# Tuning a nanobody against an ArnR1-like winged helix-turn-helix domain-containing protein

Target, an ArnR1-like winged helix-turn-helix domain-containing protein: MAKKYKSWELYMCLALNRLVMELDLDLYQGGLEEKLDEILAKKDAKLPKSEISYEIKSNHQMTNKILSKLEELGLIKIEFEDPSYNISITKEGVLYIRKYNEFYISMYEDIIKDHYKFRQIPAWFRTK

Starting nanobody, numbered sequentially along the chain: EVQLVESGGGLVQAGGSLRLSCVASGIDITYDEMAWYRQPPGNERDWVATIFSGTTGYADSVKGRFTVSRDNAKNTLYLQMNSLEPEDTATYYCWDEMYDIWGQGTLVTVSS

Here is the predicted structure of the unmutated complex.
Amino acid sequence: MAKKYKSWELYMCLALNRLVMELDLDLYQGGLEEKLDEILAKKDAKLPKSEISYEIKSNHQMTNKILSKLEELGLIKIEFEDPSYNISITKEGVLYIRKYNEFYISMYEDIIKDHYKFRQIPAWFRTK
Amino acid sequence: EVQLVESGGGLVQAGGSLRLSCVASGIDITYDEMAWYRQPPGNERDWVATIFSGTTGYADSVKGRFTVSRDNAKNTLYLQMNSLEPEDTATYYCWDEMYDIWGQGTLVTVSS
């Protein structure tokens, strides 16, 4: 497989899916939108900035740009907890991934599998 | 040439305010994690405040008195210091984490 340039959308997809994994929820359950405020209030699903950098396999500068863009779009929240910045997904971020995830998988399947060195799409990308 | 240049330091009475500036040249600080540190006379450099994207953090000793901010159009980091105390006397340094570079510092002296 030839190495492919990763688009902004793919980087966002990788980061958001990793954050949704921390919630351990059924992304496609009925009535999710009405439940999300309660779910997010009860779960403390934060990741340090370094974990996102590792997940998306991007250099420091690109990781910062991706996180800043996601925050600007309202898809993540960034909090400082000395000594690190921690990242959590917002309600809007969860709904964004629910809306676009199957499209990203269908378009980028081989790139995603190569990114993780997996023979199949990672389990946390898939719905129940 | 890549550099950070602090300014705005000086002598101020306790209870006063100062605004420090850190102008970056040769780099774009828009997406960088940046911080203010200070070095009191005869002591080590201590962390004061940090900023990344829209998120800030502060050392306990300055919370509620100091505010860090950034103007990306001017490529400048700021530290607004209010309710200054003699213990705030130090040389203040700007740091860019992305490139691990420091400014030369600006001296703040708070008199009682």

All structures and changes in binding described here came from computation, and none was measured.

## 1. Y31F and I51S

The candidate with Y31F and I51S was predicted to bind about as well as the starting nanobody, which remained the current lead. In CDR1, the binder's Y31 lay against target N64, K65 and S68 and made a backbone hydrogen bond to N64. F31 kept all but the packing against N64. In CDR2, position 51 bonded to target Y85 through its backbone before and after, which may explain why a much smaller side chain was tolerated.

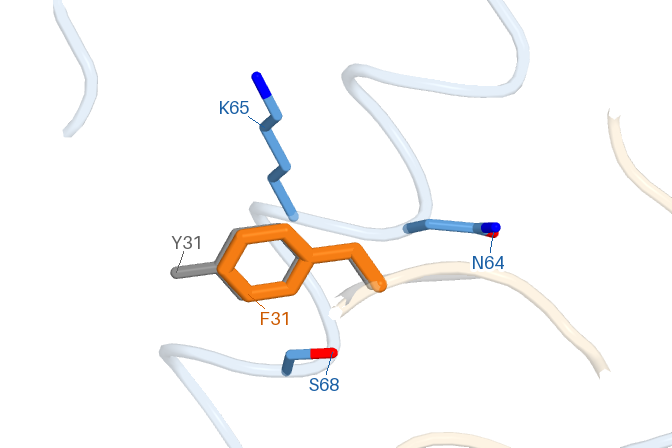
Y31F beside target N64, K65 and S68, with the old side chain in gray, the new one in orange and the target's residues in blue. Dashes in these pictures mark polar contacts in a single prediction; the discussion ignores those that don't recur across predictions.

## 2. S53K and Y99W

For S53K with Y99W, the computed verdict was a greatly impaired binder. In the current lead, S53 touched target S68 and hydrogen-bonded to target E71, while Y99 in CDR3 hydrogen-bonded to target Q61. Neither new side chain could be placed reliably. Both replacements added bulk at polar contacts, so crowding was a possible cause.

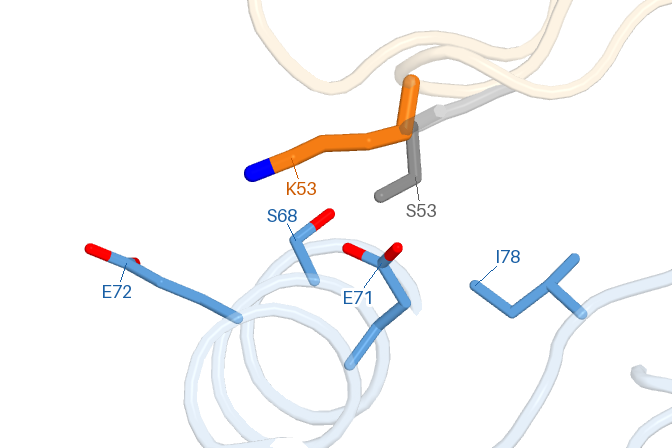
S53K with target S68, E71, E72 and I78.

## 3. I51Y and T56Y

Carrying I51Y and T56Y, the binder had weaker predicted binding than the current lead. Y51 kept the backbone bond to target Y85, and position 56 still only grazed target F80. The differences lay elsewhere: binder S53 switched its hydrogen bond from target E71 to S68, and binder Y99 lost its bond to target Q61. The added rings may have shifted how the nanobody sat.

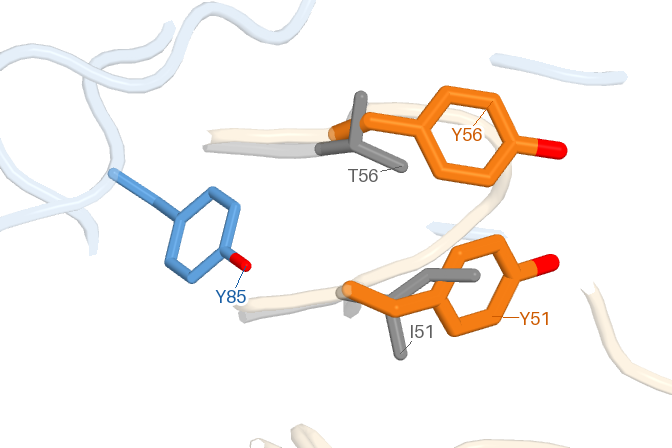
I51Y and T56Y with target Y85.

## 4. G57A and M98F

Introduced into the current lead, G57A and M98F produced a large loss in predicted binding. A57 rested against target F80, which glycine had hardly reached, and F98 lay against target H60 and Q61 as methionine had. These contacts did not explain the loss.

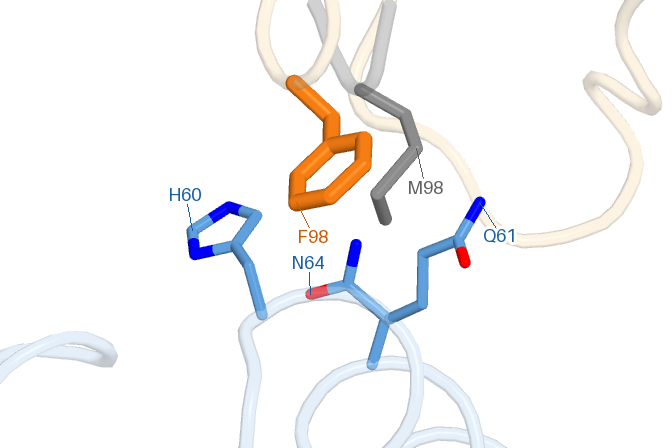
M98F with target H60, Q61 and N64.

## 5. F52Y and E97S

Against the current lead, F52Y with E97S was computed to be far worse. The binder's F52 sat among target K49, N64, L67, I78 and Y85, with a backbone bond to Y85, while its E97 touched and hydrogen-bonded to target H60. The candidate gave no dependable pose. A hydroxyl may be costly to bury in that partly hydrophobic site, and serine may be too short to reach H60.

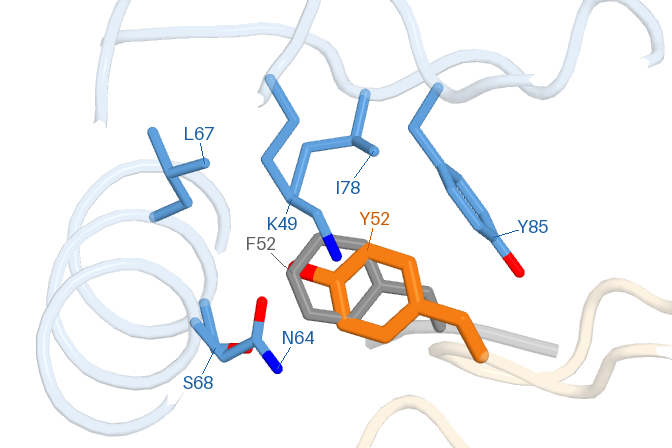
F52Y among target K49, N64, L67, S68, I78 and Y85.

## 6. Y31A and S53R

The candidate with Y31A and S53R was expected to bind far more loosely than the current lead. The positions of both new residues were uncertain. Alanine removed the ring that had covered target N64, K65 and S68, and arginine put a long chain where a small serine had bonded to target E71. Either could have contributed.

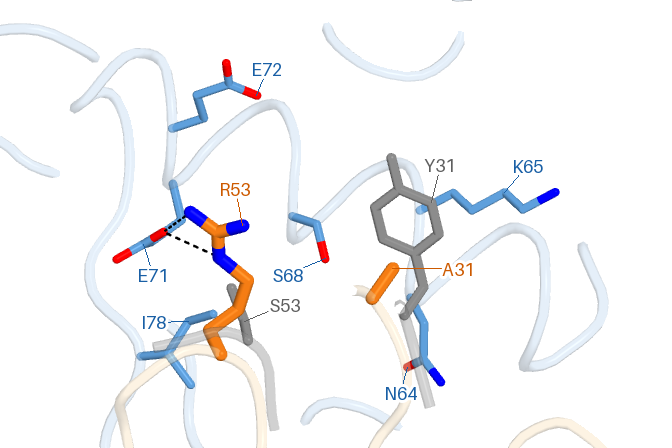
Y31A and S53R near target N64, K65, S68 and E71.

## 7. Y31I and S53G

For Y31I with S53G, the prediction was a severely impaired binder, and no trustworthy pose emerged. Branched isoleucine may have been a poor substitute for a flat ring along the target helix at K65 and S68. Glycine, meanwhile, lacked the hydroxyl that serine had offered to target E71.

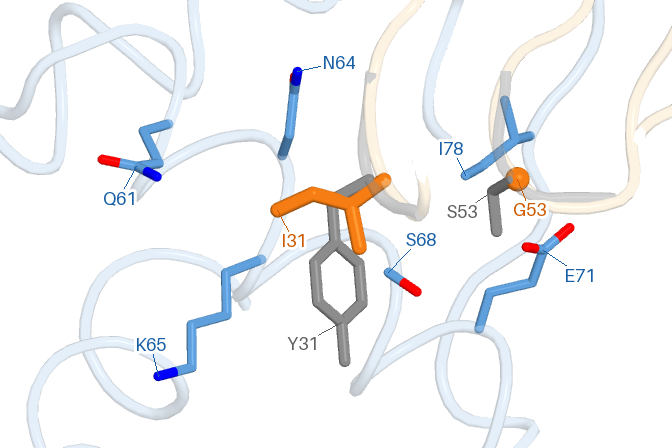
Y31I and S53G near target N64, K65, S68 and E71.

## 8. Y31F and F52I

With Y31F and F52I, the binder fell far below the current lead in modelled binding. Its new contacts could not be assigned. Y31F had been tolerated in the first candidate, so suspicion fell on F52I, although it was not tested alone. Isoleucine is hydrophobic, but may not fill the space that the ring occupied between target L67, I78 and Y85.

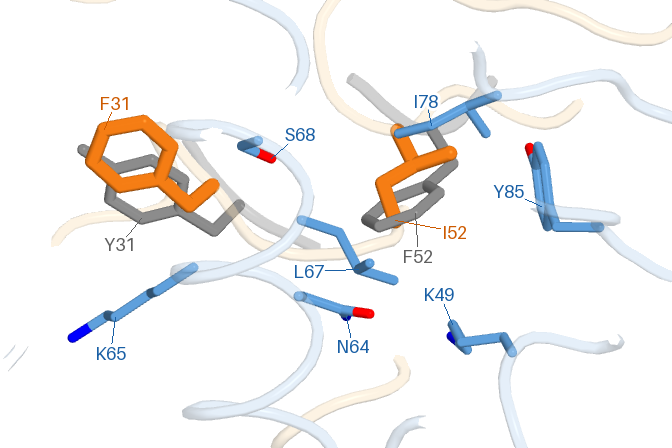
Y31F and F52I near target N64, K65, L67, I78 and Y85.

## 9. F52M and Y99R

Putting F52M and Y99R into the current lead caused a steep drop in computed binding, with neither residue reliably located. Methionine traded the rigid ring beside target L67, I78 and Y85 for a flexible chain, and arginine replaced the tyrosine bonded to target Q61. The result fitted a preference for phenylalanine at binder position 52, without isolating it.

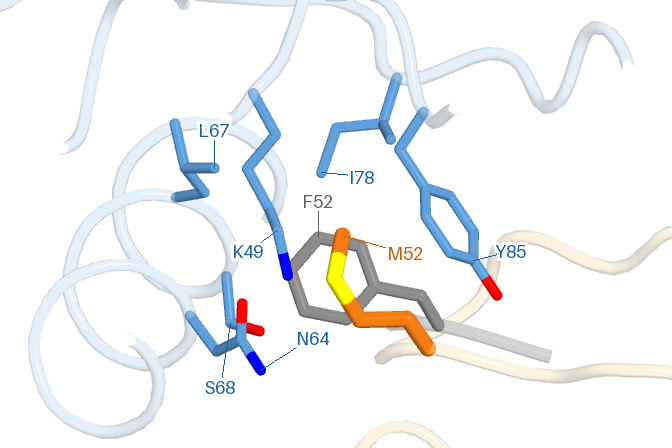
F52M among target K49, N64, L67, S68, I78 and Y85.

## 10. S53R and Y99A

Compared with the current lead, S53R with Y99A was predicted to be worse. R53 still touched target S68 and formed a salt bridge with target E71, and binder E97 gained another with target K49. However, A99 had no stable contact where tyrosine had bonded to target Q61, and binder M98 came away from target H60. Exposed salt bridges often yield little because water competes for the charges, and these apparently did not offset the losses.

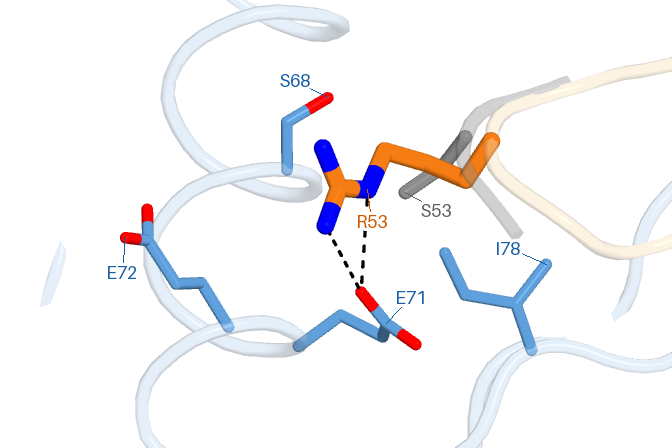
S53R with target S68, E71, E72 and I78.

## 11. E97Q and M98V

The candidate with E97Q and M98V was predicted to bind more tightly, and it became the current lead. Q97 kept the packing and hydrogen bond to target H60 and added a bond to target N64. V98 touched target H60 and Q61, as methionine had. Elsewhere, binder Y31 lost its contacts with target N64, and binder S53 stopped touching target S68.

Glutamine's amide can both donate and accept hydrogen bonds, which plausibly suited this polar helix face, while valine has less flexibility to give up on binding than methionine. The gain could not be assigned to either alone.

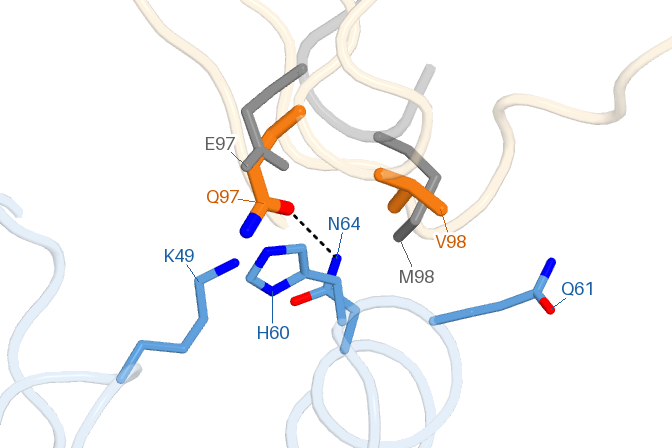
E97Q and M98V with target K49, H60, Q61 and N64.

## 12. E33Y and V98Y

For E33Y with V98Y, the modelled verdict was a much poorer binder than the current lead. The binder's E33 had formed a salt bridge with target K49 and leaned on target Y85. Neither tyrosine could be positioned with confidence. Losing that charge, or crowding target H60 and Q61 with a ring in place of valine, might have been responsible.

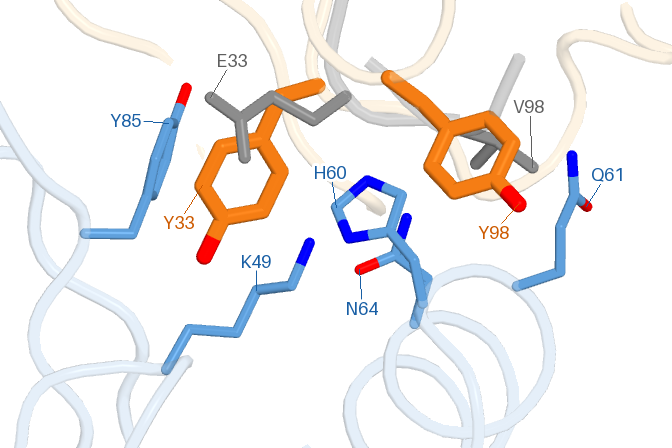
E33Y and V98Y with target K49, H60, Q61, N64 and Y85.

## 13. E33H and T50N

Carrying E33H and T50N, the binder was greatly impaired in predicted binding relative to the current lead. Its T50 had touched target F80 and Y85 and hydrogen-bonded to Y85. The new geometry was unresolved, but histidine could not supply a negative charge for target K49, and asparagine lacked threonine's methyl group, which may suit aromatic neighbors.

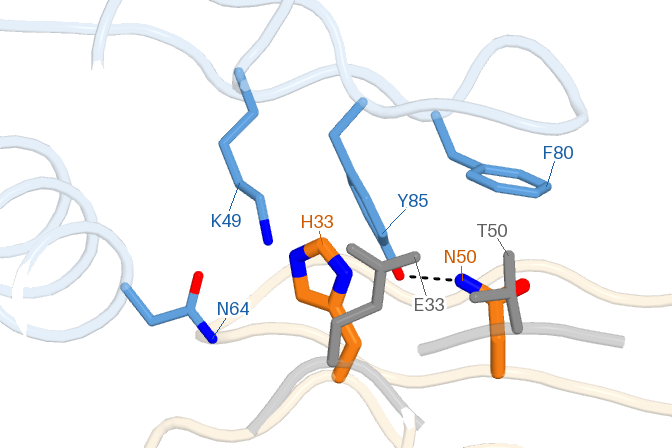
E33H and T50N with target K49, N64, F80 and Y85.

## 14. I51L and G54H

Introduced into the current lead, I51L and G54H produced a gain in predicted binding, and both were carried forward alongside E97Q and M98V. L51 made the same backbone bond to target Y85 as isoleucine. G54 had no persistent contact in the preceding lead, and H54 only brushed target E71. The contacts left the gain unexplained, though a subtle change in CDR2 shape was one possibility.

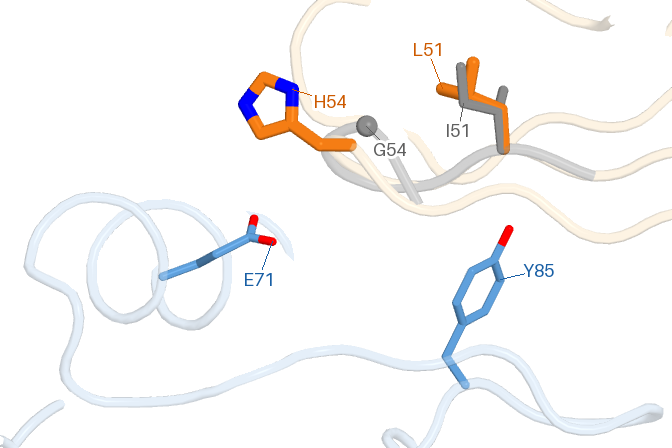
I51L and G54H with target E71 and Y85.

## 15. F52Y and S53G

Set against the current lead, F52Y with S53G was computed to be much worse, and its pose was uncertain. The pair added a hydroxyl to the ring beside target L67 and I78 while removing the one that had bonded to target E71. Each replacement had already appeared in a poor candidate, but always with a partner, so their costs could not be separated.

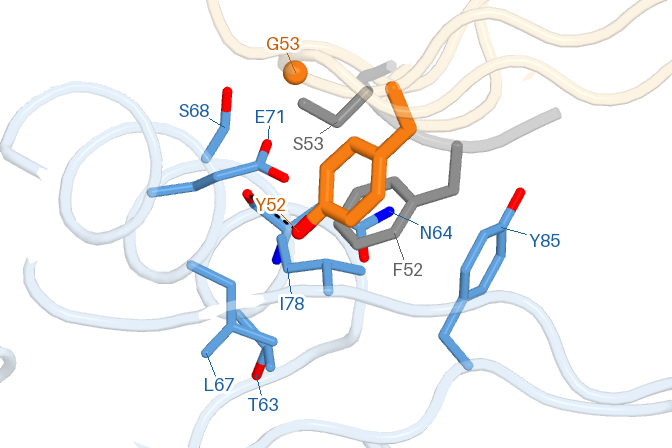
F52Y and S53G near target N64, L67, E71, I78 and Y85.

## 16. E33L and T50N

The candidate with E33L and T50N was expected to bind far more weakly than the current lead. L33 still touched target Y85 but lost the salt bridge to target K49, whereas N50 retained threonine's contacts with target F80 and Y85. Binder Q97 also lost its hydrogen bonds to target H60 and N64. New backbone bonds, from binder Y31 to target N64 and binder T55 to target Y85, evidently did not compensate. The pattern suggested that E33 helped support the wider polar network, although T50N could have contributed.

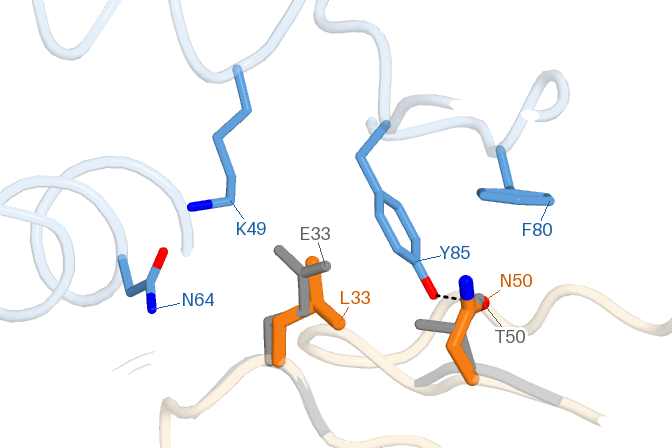
E33L and T50N with target K49, N64, F80 and Y85.

## 17. T55Y and Q97L

For T55Y with Q97L, the predicted result was a greatly weakened binder. In the current lead, T55 lay against target I78, E79, F80 and Y85 and hydrogen-bonded to the backbone of I78. No reliable arrangement was found for the replacements. Tyrosine may have been too large for that close approach to the strand, and leucine's side chain could not reproduce glutamine's bonds to target H60 and N64.

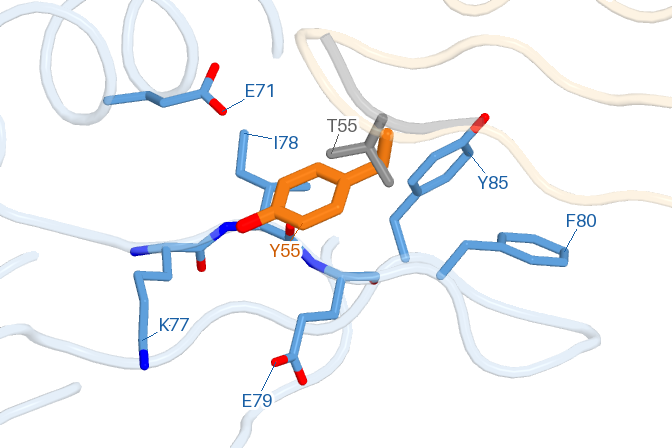
T55Y laid onto the earlier design's pose, near target I78, E79, F80 and Y85.

## 18. E33Q and G57L

With E33Q and G57L, the binder fell far short of the current lead in computed binding, and neither residue had a well-defined placement. Glutamine preserved glutamate's size but removed the charge facing target K49. Leucine added bulk where glycine had skimmed target F80. Both positions had been changed in earlier poor candidates, so either could have mattered.

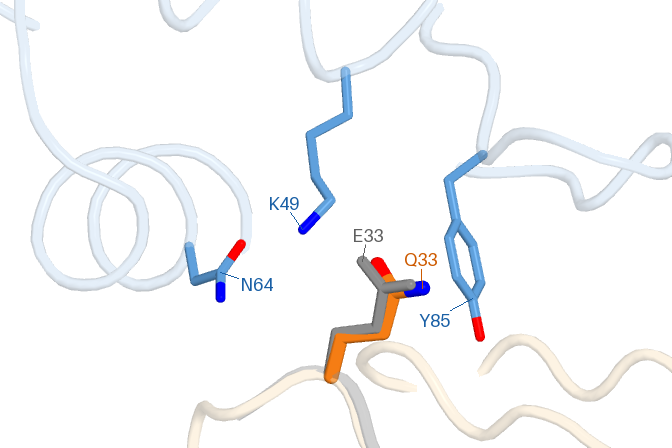
E33Q laid onto the earlier design's pose, with target K49, N64 and Y85.

## 19. Y31F and T56S

Adding Y31F and T56S produced essentially no net change in predicted binding, so the current lead was kept. F31 lay against target K65 and S68 as tyrosine had, and regained the backbone bond to target N64. S56, like threonine, scarcely reached target F80. As in the first candidate, the hydroxyl of binder Y31 appeared dispensable.

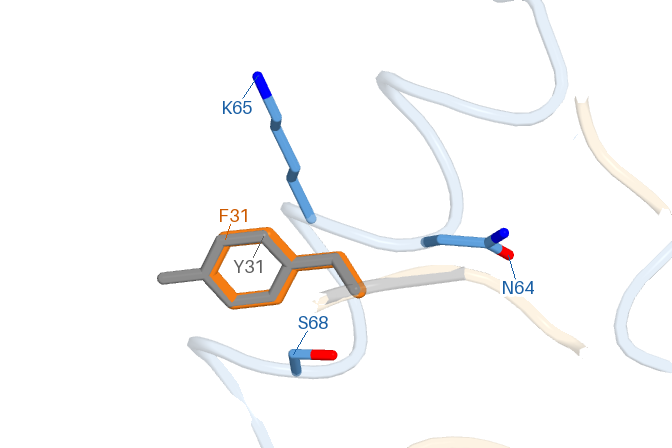
Y31F with target N64, K65 and S68.

## The final design and what the target favors

The best design carried I51L, G54H, E97Q and M98V. It was predicted to bind far better than the starting nanobody, and its interface was modelled with confidence.

Final nanobody: EVQLVESGGGLVQAGGSLRLSCVASGIDITYDEMAWYRQPPGNERDWVATLFSHTTGYADSVKGRFTVSRDNAKNTLYLQMNSLEPEDTATYYCWDQVYDIWGQGTLVTVSS

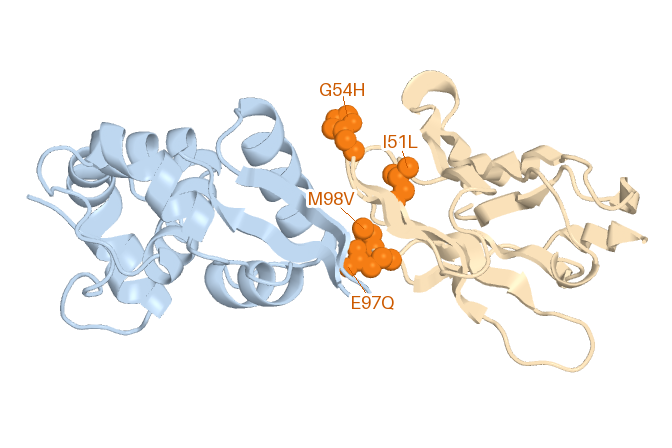
The whole final complex, with the target in pale blue, the binder in pale orange and the side chains that differ from the start as orange spheres.

The predictions favored a CDR2 fitted closely to the target's hydrophobic patch at L67, I78, F80 and Y85. Binder F52 supplied the central ring, T50 and T55 combined compact packing with hydrogen bonds, and framework W47, which was never varied, lay against target F80. Around this core, the favored designs kept an acidic E33 for target K49 and a small hydroxyl-bearing S53 for target E71.

Along the target helix, the predictions favored an aromatic ring at binder position 31, either tyrosine or phenylalanine, against target K65 and S68. In CDR3 they favored an amide at 97 together with a compact valine at 98, facing target H60, Q61 and N64, with binder Y99 bonding to Q61. In CDR2, L51 and H54 were preferred as a pair, for reasons the contacts did not reveal.

The predictions argued against removing the charge at binder position 33, replacing F52 even conservatively, changing S53 or Y99, enlarging T55 or G57, or placing a ring at 98. Because every candidate carried two replacements, these cautions were inferred from pairs, and they were firmest at positions 33, 52 and 53, where varied replacements repeatedly accompanied weaker predicted binding.